# Side-chain replacements in a nanobody against an anti-sigma factor antagonist

The target was the anti-sigma factor antagonist from Actinophytocola.

Target sequence: MSSEAFQEDSPGPRGFSVDVEDHGETVVLNVVGEVDLVTAPVLEESITTVLARNPEMVVVDLTEVGFLASVGMSVLIGCNEQAGDDTRFRLVASGASTFRPMELTGVADVIQIFPTREQAMTED

Starting nanobody, numbered sequentially along its chain: QVQLVESGGGLVQAGGSLRLSCAASGYTIDDYTFGWFRQAPGKEREGVAAMLAKGSKTLYADSVKGRFTISRDKGKNTVYLQMDSLKPEDTATYYCAAFPPGSSASVYQQWGQGTQVTVSS

The predicted pose of the binder on its target:
Amino acid sequence: MSSEAFQEDSPGPRGFSVDVEDHGETVVLNVVGEVDLVTAPVLEESITTVLARNPEMVVVDLTEVGFLASVGMSVLIGCNEQAGDDTRFRLVASGASTFRPMELTGVADVIQIFPTREQAMTED
Amino acid sequence: QVQLVESGGGLVQAGGSLRLSCAASGYTIDDYTFGWFRQAPGKEREGVAAMLAKGSKTLYADSVKGRFTISRDKGKNTVYLQMDSLKPEDTATYYCAAFPPGSSASVYQQWGQGTQVTVSS
Repeated sequence: MSSEAFQEDSPGPRGFSVDVEDHGETVVLNVVGEVDLVTAPVLEESITTVLARNPEMVVVDLTEVGFLASVGMSVLIGCNEQAGDDTRFRLVASGASTFRPMELTGVADVIQIFPTREQAMTED
Repeated sequence: QVQLVESGGGLVQAGGSLRLSCAASGYTIDDYTFGWFRQAPGKEREGVAAMLAKGSKTLYADSVKGRFTISRDKGKNTVYLQMDSLKPEDTATYYCAAFPPGSSASVYQQWGQGTQVTVSS
């Protein structure tokens, strides 16, 4: 029995989470699960709360996101607008569940997207 | 520890109605976002309805809009999903989920155990 079997013995499917990590003047939001009708507003609130702290940079790491609905992409666009010129707003995404839909819909033309967290945090 | 308990599922004929309940213990639900999800065997889980913090807004998947209504009971720390005009496609396990306010440093989804809804043709 694996450690994930104990997680799967708990009620319901694997959950959605946002973990806020402080990296000096950069804040990283590590998003896990699916971003859909129900969870997108939750993600939005987490991002907007972080932006209110006026960090130099916010990185939304979507590496562990298995599905990104159009409502989730709308949230990211709106949060990028809220960041404006005061805060650099960057995404980490590389796979078919996140980057590809953002590329096809034109989100990648509006928000900087990096394949890795390291690149998002170090590139100018 | 916070617990969510779904109830109200069952077997119903197409066109019928069910009301699902999600009872929360261990906290006041006013500031939480609540959601209902469903998952049929072999299918992806999908969000069905959401009620944002403080009851500020309700959202529905297109597949259920006009047929399902999410609500809460001010006195019972309970969230409901009224399901009308049920179709065989609505057959699934339904889960309630709760999300603490985003002002928290981290947000972790809380899940109930699920309740089965079966709609016969």

All structures and outcomes here were computed, so each verdict reflects a predicted interface score rather than a measured affinity.

## Step 1: Phe99Leu and Gly102Ser

With Phe99Leu and Gly102Ser in its CDR3 loop, the nanobody was predicted to bind worse. Phe99 had rested against the target's Phe16, Val38, Thr39 and Val42, a largely hydrophobic patch, while the Gly102 backbone hydrogen-bonded to target Glu45. The variant could not be placed reliably, so its contacts were unknown. The starting design remained the current lead.

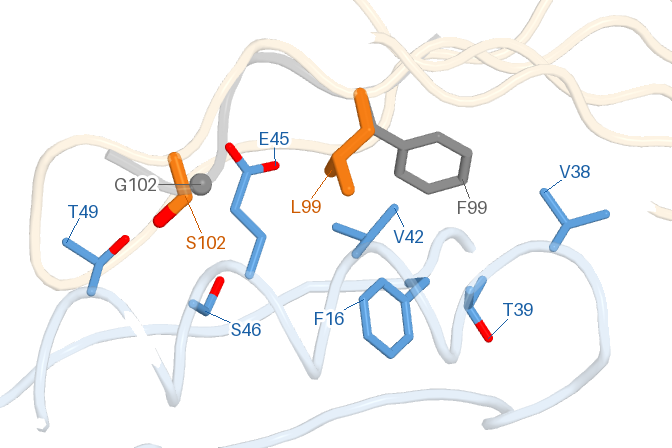
Phe99Leu and Gly102Ser overlaid on the earlier pose, with old side chains gray, new ones orange and target residues, including Phe16, Val42 and Glu45, blue. Throughout, dashed lines are the polar contacts of just the one model drawn; some don't hold up in repeat predictions, and the text doesn't count them.

## Step 2: Leu52Val and Ser106Arg

Leu52Val and Ser106Arg gave a design expected to be a stronger binder, and it became the current lead. In CDR2, valine preserved leucine's contact with target Pro41. In CDR3, Ser106 had hydrogen-bonded to target Asp19, whereas arginine lay against that residue and formed a salt bridge. Charge pairing was a plausible benefit, although neither replacement was tested alone.

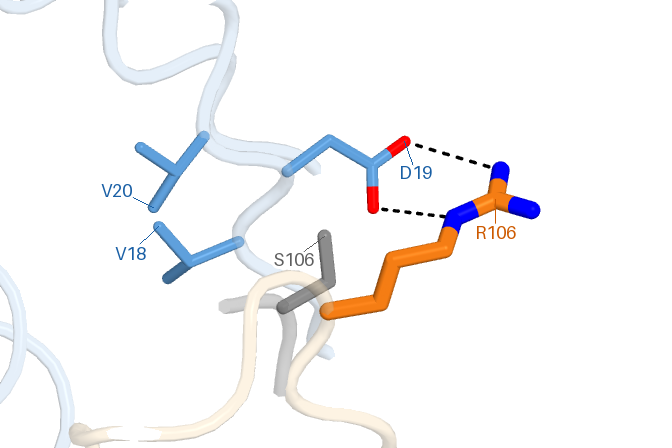
Ser106Arg beside target Val18, Asp19 and Val20.

## Step 3: Phe99Leu, Gly102Ser and Tyr108Thr

The combination of Phe99Leu, Gly102Ser and Tyr108Thr was far inferior by the score and was dropped. Leu99 still reached target Phe16 and Val42 but lost Val38 and Thr39, suggesting that leucine covered the patch less well than a flat ring. Ser102 met target Glu45 and Ser46 without the earlier backbone hydrogen bond, and Thr108 only grazed target Ser17, where tyrosine had packed. New contacts from binder Phe37 and Gln109 did not compensate.

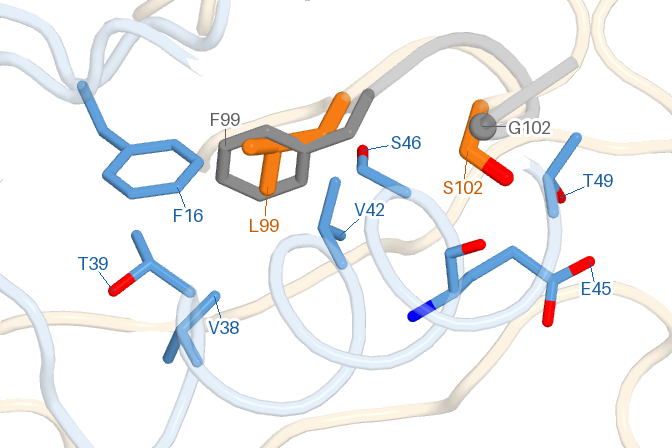
Phe99Leu and Gly102Ser with target residues including Phe16, Val42, Glu45 and Ser46.

## Step 4: Gly35Gln and Tyr108Arg

A variant carrying Gly35Gln and Tyr108Arg was expected to be a weaker binder, leaving the current lead unchanged. Gln35 in CDR1 pressed against target Val38, which glycine had hardly reached, and Arg108 exchanged packing on target Ser17 for a salt bridge with Asp19. However, the pose shifted. Although other contacts formed, binder Phe37 and Phe99 lost target Val38, and binder Thr33 lost target Val42. Local gains may have come at the expense of established packing.

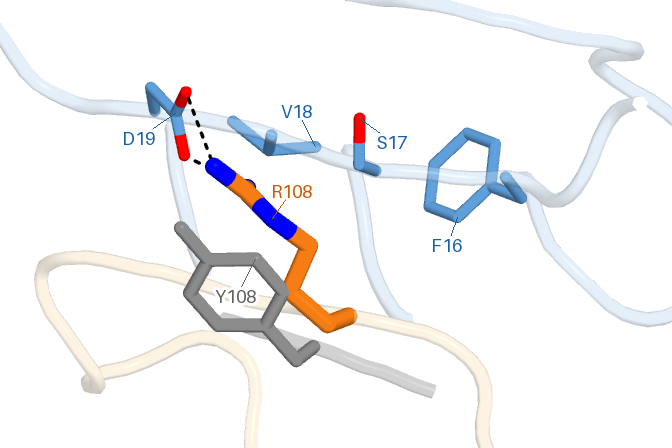
Tyr108Arg alongside target Phe16 through Asp19.

## Step 5: Phe99Leu and Ser103Gly

Paired with Ser103Gly, Phe99Leu yielded a design predicted to bind far worse, and neither was kept. Ser103 had only brushed target Thr49, and no dependable pose emerged for the variant. An extra glycine might have loosened CDR3 just as it lost the ring covering the hydrophobic patch.

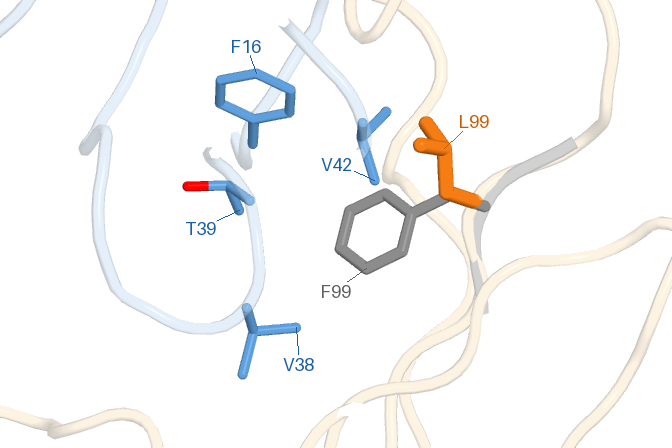
Phe99Leu superimposed on the earlier pose, near target Phe16, Val38, Thr39 and Val42.

## Step 6: Gly35Pro, Gly102Thr and Tyr108Leu

By the score, the variant with Gly35Pro, Gly102Thr and Tyr108Leu was greatly inferior, so the current lead stood. The original residues had touched target Val38 lightly, hydrogen-bonded to Glu45 and packed against Ser17, respectively. The new pose was too uncertain to interpret. Proline and threonine allow fewer backbone shapes than glycine, so strain was one possible cause.

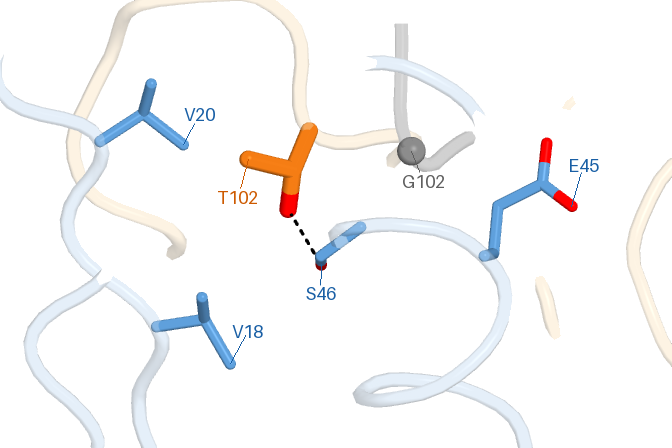
Gly102Thr with target Val18, Val20, Glu45 and Ser46.

## Step 7: Leu59Ala and Arg106Lys

After Leu59Ala and Arg106Lys, the nanobody was predicted to bind worse, and both were discarded. Leu59 in CDR2 had leaned on target Pro41, whereas alanine merely skimmed Leu37. Lys106 stayed against target Asp19 but lost the salt bridge, so keeping the charge did not preserve the interaction. Arginine's broader charged group may have fitted better, though either loss could explain the result.

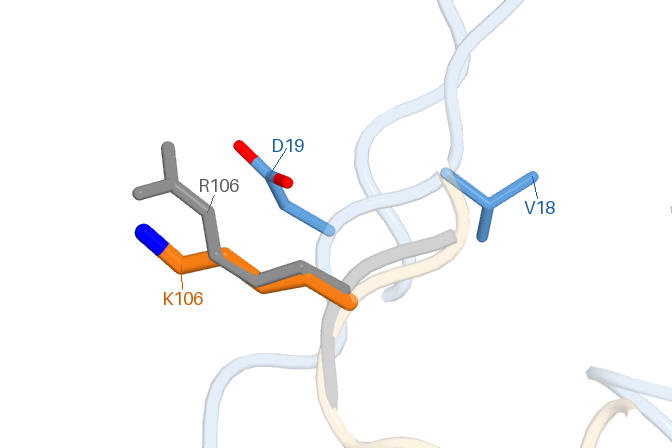
Arg106Lys next to target Val18 and Asp19.

## Step 8: Phe99Trp and Pro101Ile

A much weaker binder was expected from Phe99Trp and Pro101Ile, which were not carried forward. Phe99 had occupied the hydrophobic patch, while Pro101 scarcely met target Glu45. Tryptophan may have been too bulky, or the loop may have missed proline's stiffness, but there was no trustworthy pose to distinguish these ideas.

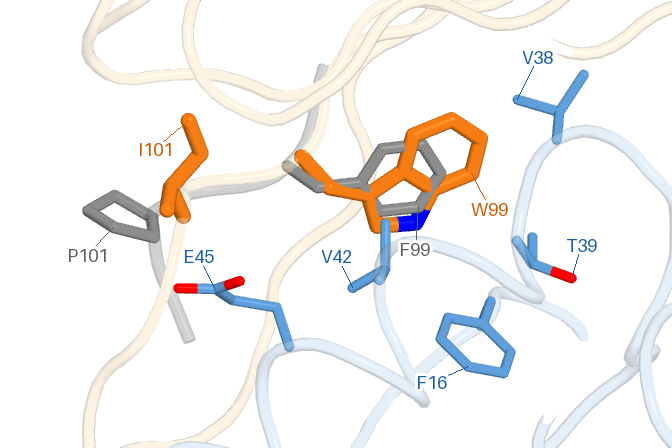
Phe99Trp and Pro101Ile near target Phe16, Val38, Thr39, Val42 and Glu45.

## Step 9: Thr33Tyr, Pro100Ile and Ala105Gly

Together, Thr33Tyr, Pro100Ile and Ala105Gly produced a design predicted to bind far better, which became the current lead. Where Thr33 in CDR1 had contacted only target Val42, tyrosine spread across Pro41, Val42 and Glu45 on the helix. Position 105 traded its backbone hydrogen bond with target Val20 for one with Ser46. Position 100 made no lasting contact before or after.

Elsewhere, binder Pro101 gained packing on target Glu45, and binder Val107 on target Phe16 and Val18. The binder's Phe99 lost target Val38, its Tyr108 lost target Ser17, and its Gln109 lost backbone pairing with target Phe16. CDR3 appeared to have resettled, and no single replacement could take the credit.

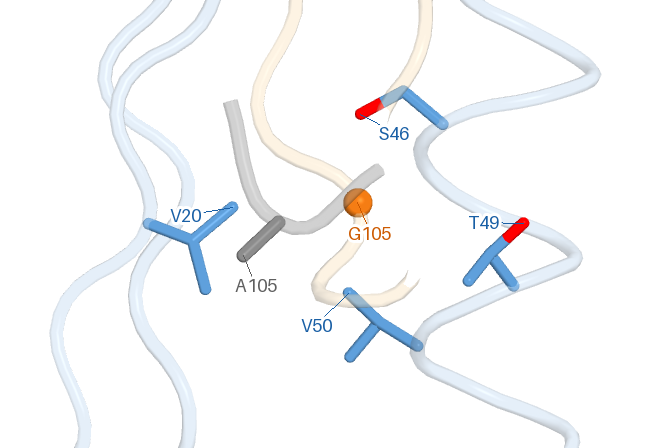
Ala105Gly near target Val20, Ser46, Thr49 and Val50, with the old binder overlaid on the new pose.

## Step 10: Tyr33Arg, Gly35Ile and Phe99Leu

Tyr33Arg, Gly35Ile and Phe99Leu left the design far inferior by the score and were set aside. They removed two aromatic rings that had met target Val42 and added bulk near target Val38. Poorer hydrophobic fit was plausible, but the variant's placement was too doubtful to confirm it.

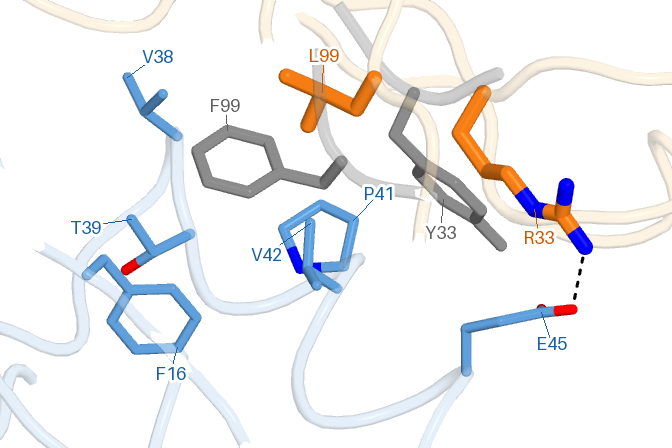
Tyr33Arg and Phe99Leu with target residues including Phe16, Pro41, Val42 and Glu45.

## Step 11: Leu59Gln, Gly102His and Gly105Tyr

The nanobody bearing Leu59Gln, Gly102His and Gly105Tyr was expected to be a far weaker binder than the current lead, which stayed. Leu59 had lightly touched target Leu37 and Pro41, Gly102 had grazed target Thr49, and the Gly105 backbone had bonded to target Ser46. No convincing complex emerged, perhaps because large rings could not fit where the loop had glycines.

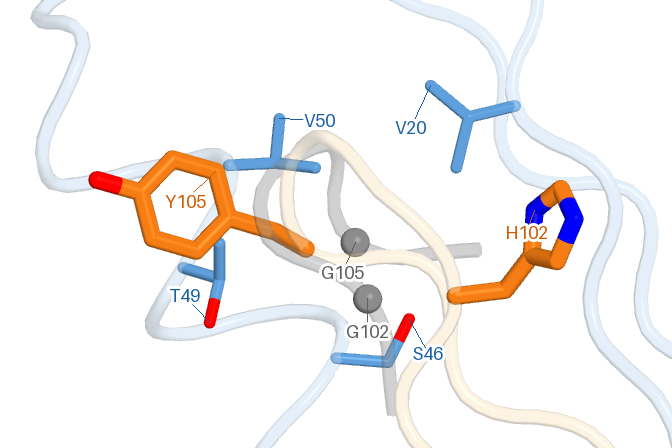
Gly105Tyr and Gly102His laid over the earlier pose, beside target Val20, Ser46, Thr49 and Val50.

## Step 12: Tyr33Thr and Pro101Thr

Superior by the score, the variant with Tyr33Thr and Pro101Thr took over as the current lead. The restored Thr33 contacted only target Val42, while Thr101 kept proline's contact with target Glu45 and added Ser46. Binder Val107 lost target Phe16. These contacts did not clearly explain the gain, but tyrosine at 33 was evidently dispensable in this setting.

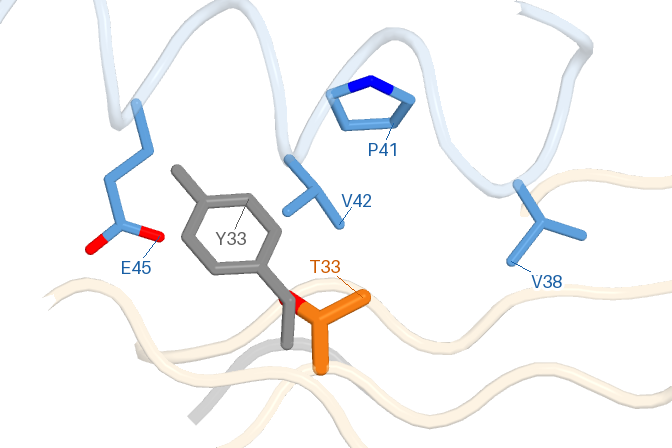
Tyr33Thr beside target Val38, Pro41, Val42 and Glu45.

## Step 13: Ala53Arg, Lys54Gly and Tyr108Thr

With Ala53Arg, Lys54Gly and Tyr108Thr, the design was predicted to bind better, and all three entered the current lead. Ala53 in CDR2 had made no stable contact, but arginine formed a salt bridge with target Glu45. Binder Thr101 also gained a hydrogen bond to that glutamate, and binder Val107 added packing on target Phe16 and Ser17. Positions 54 and 108 had no persistent contacts before or after, making the salt bridge an attractive but unproven explanation.

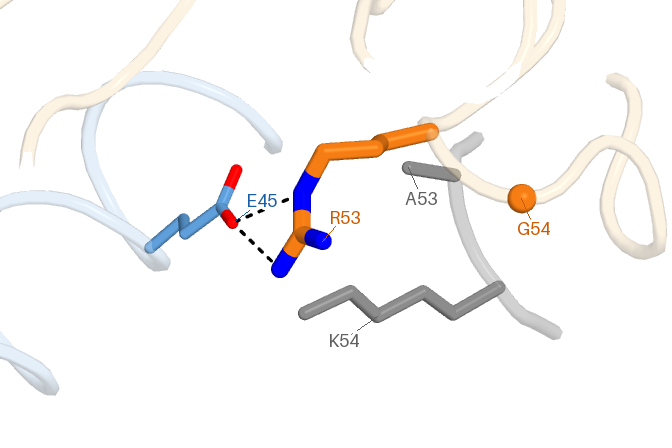
Ala53Arg and Lys54Gly with target Glu45.

## Step 14: Gly35Pro and Val107Phe

Gly35Pro with Val107Phe was expected to make a much weaker binder, and the pair was rejected. Val107 had nestled among target Phe16, Ser17, Val18 and Val42 while pairing its backbone with that of Val18. Phenylalanine may have overfilled this space, or proline may have distorted the binder near target Val38. Neither idea could be checked without a reliable pose.

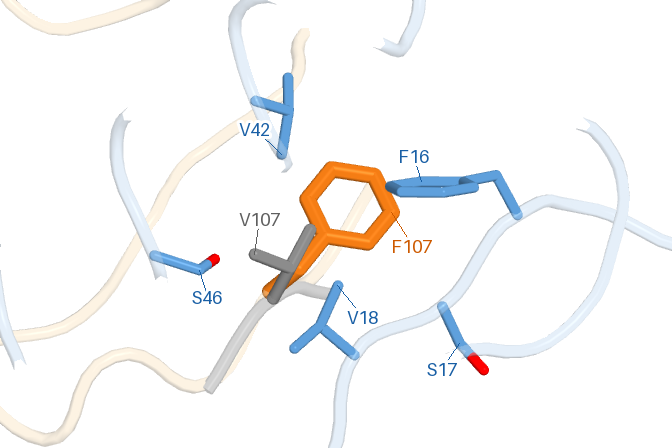
Val107Phe among target Phe16, Ser17, Val18, Val42 and Ser46.

## Step 15: Arg53Glu, Phe99Trp and Gln109Thr

The variant combining Arg53Glu, Phe99Trp and Gln109Thr was predicted to bind far worse, so the current lead was retained. Its pose was unresolved, but glutamate would probably repel target Glu45, arginine's former partner. Gln109 had lain against target Gly15 and Phe16 and hydrogen-bonded to the latter's backbone, which the shorter threonine might not reach. Tryptophan may again have crowded the hydrophobic patch.

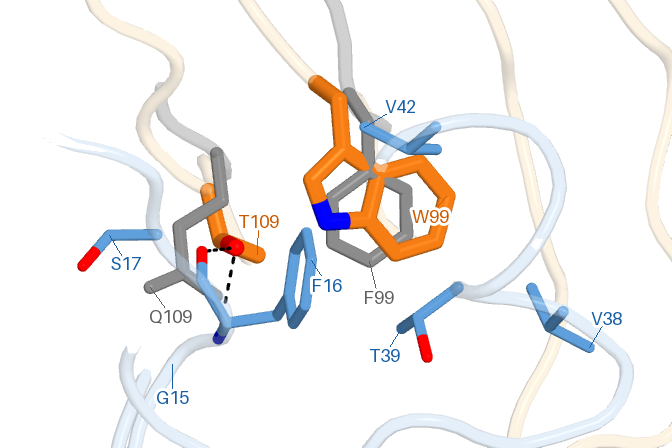
Phe99Trp and Gln109Thr near target residues including Gly15, Phe16 and Val42.

## What the predictions favored

The best design overall came from step 13 and was predicted to bind far better than the start, with a confidently modelled interface. It carried Leu52Val, Ala53Arg, Lys54Gly, Pro100Ile, Pro101Thr, Ala105Gly, Ser106Arg and Tyr108Thr.

Final sequence: QVQLVESGGGLVQAGGSLRLSCAASGYTIDDYTFGWFRQAPGKEREGVAAMVRGGSKTLYADSVKGRFTISRDKGKNTVYLQMDSLKPEDTATYYCAAFITGSSGRVTQQWGQGTQVTVSS

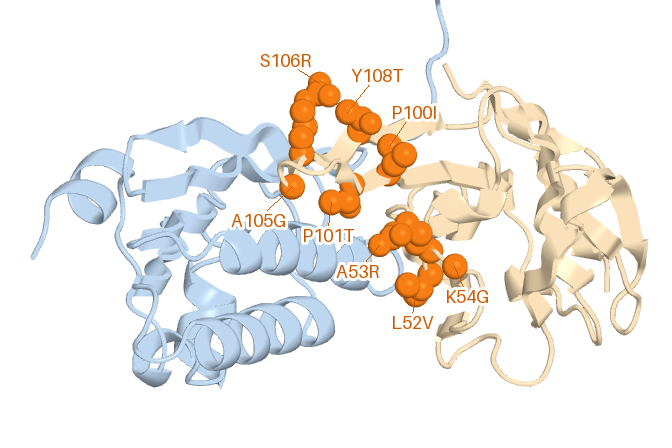
The whole final complex, with the target pale blue, the binder pale orange and side chains that differ from the start as orange spheres.

Because replacements always came in groups, preferences at single positions remained inferences. The predictions favored a hydrophobic centre, with the binder's aromatic Phe99 and compact Val107 both meeting target Phe16 and Val42. Around it, binder Phe37 and Ala50 covered target Val38, binder Val52 and Leu59 covered target Pro41, and binder Thr33 met target Val42.

They also favored arginines at binder positions 53 and 106, opposite target Glu45 and Asp19. Hydrogen bonds tied the binder's small, polar Thr101 and its Gly105 backbone to the target helix, and its Gln109 and Val107 backbone to the target strand.

The replacements to avoid were those seen only in losing designs, especially leucine or tryptophan at 99, larger residues in place of Gly35 or Gly102, and aromatic bulk at 105 or 107. Facing the target's acidic residues, the predictions favored keeping arginine over lysine at 106 or glutamate at 53.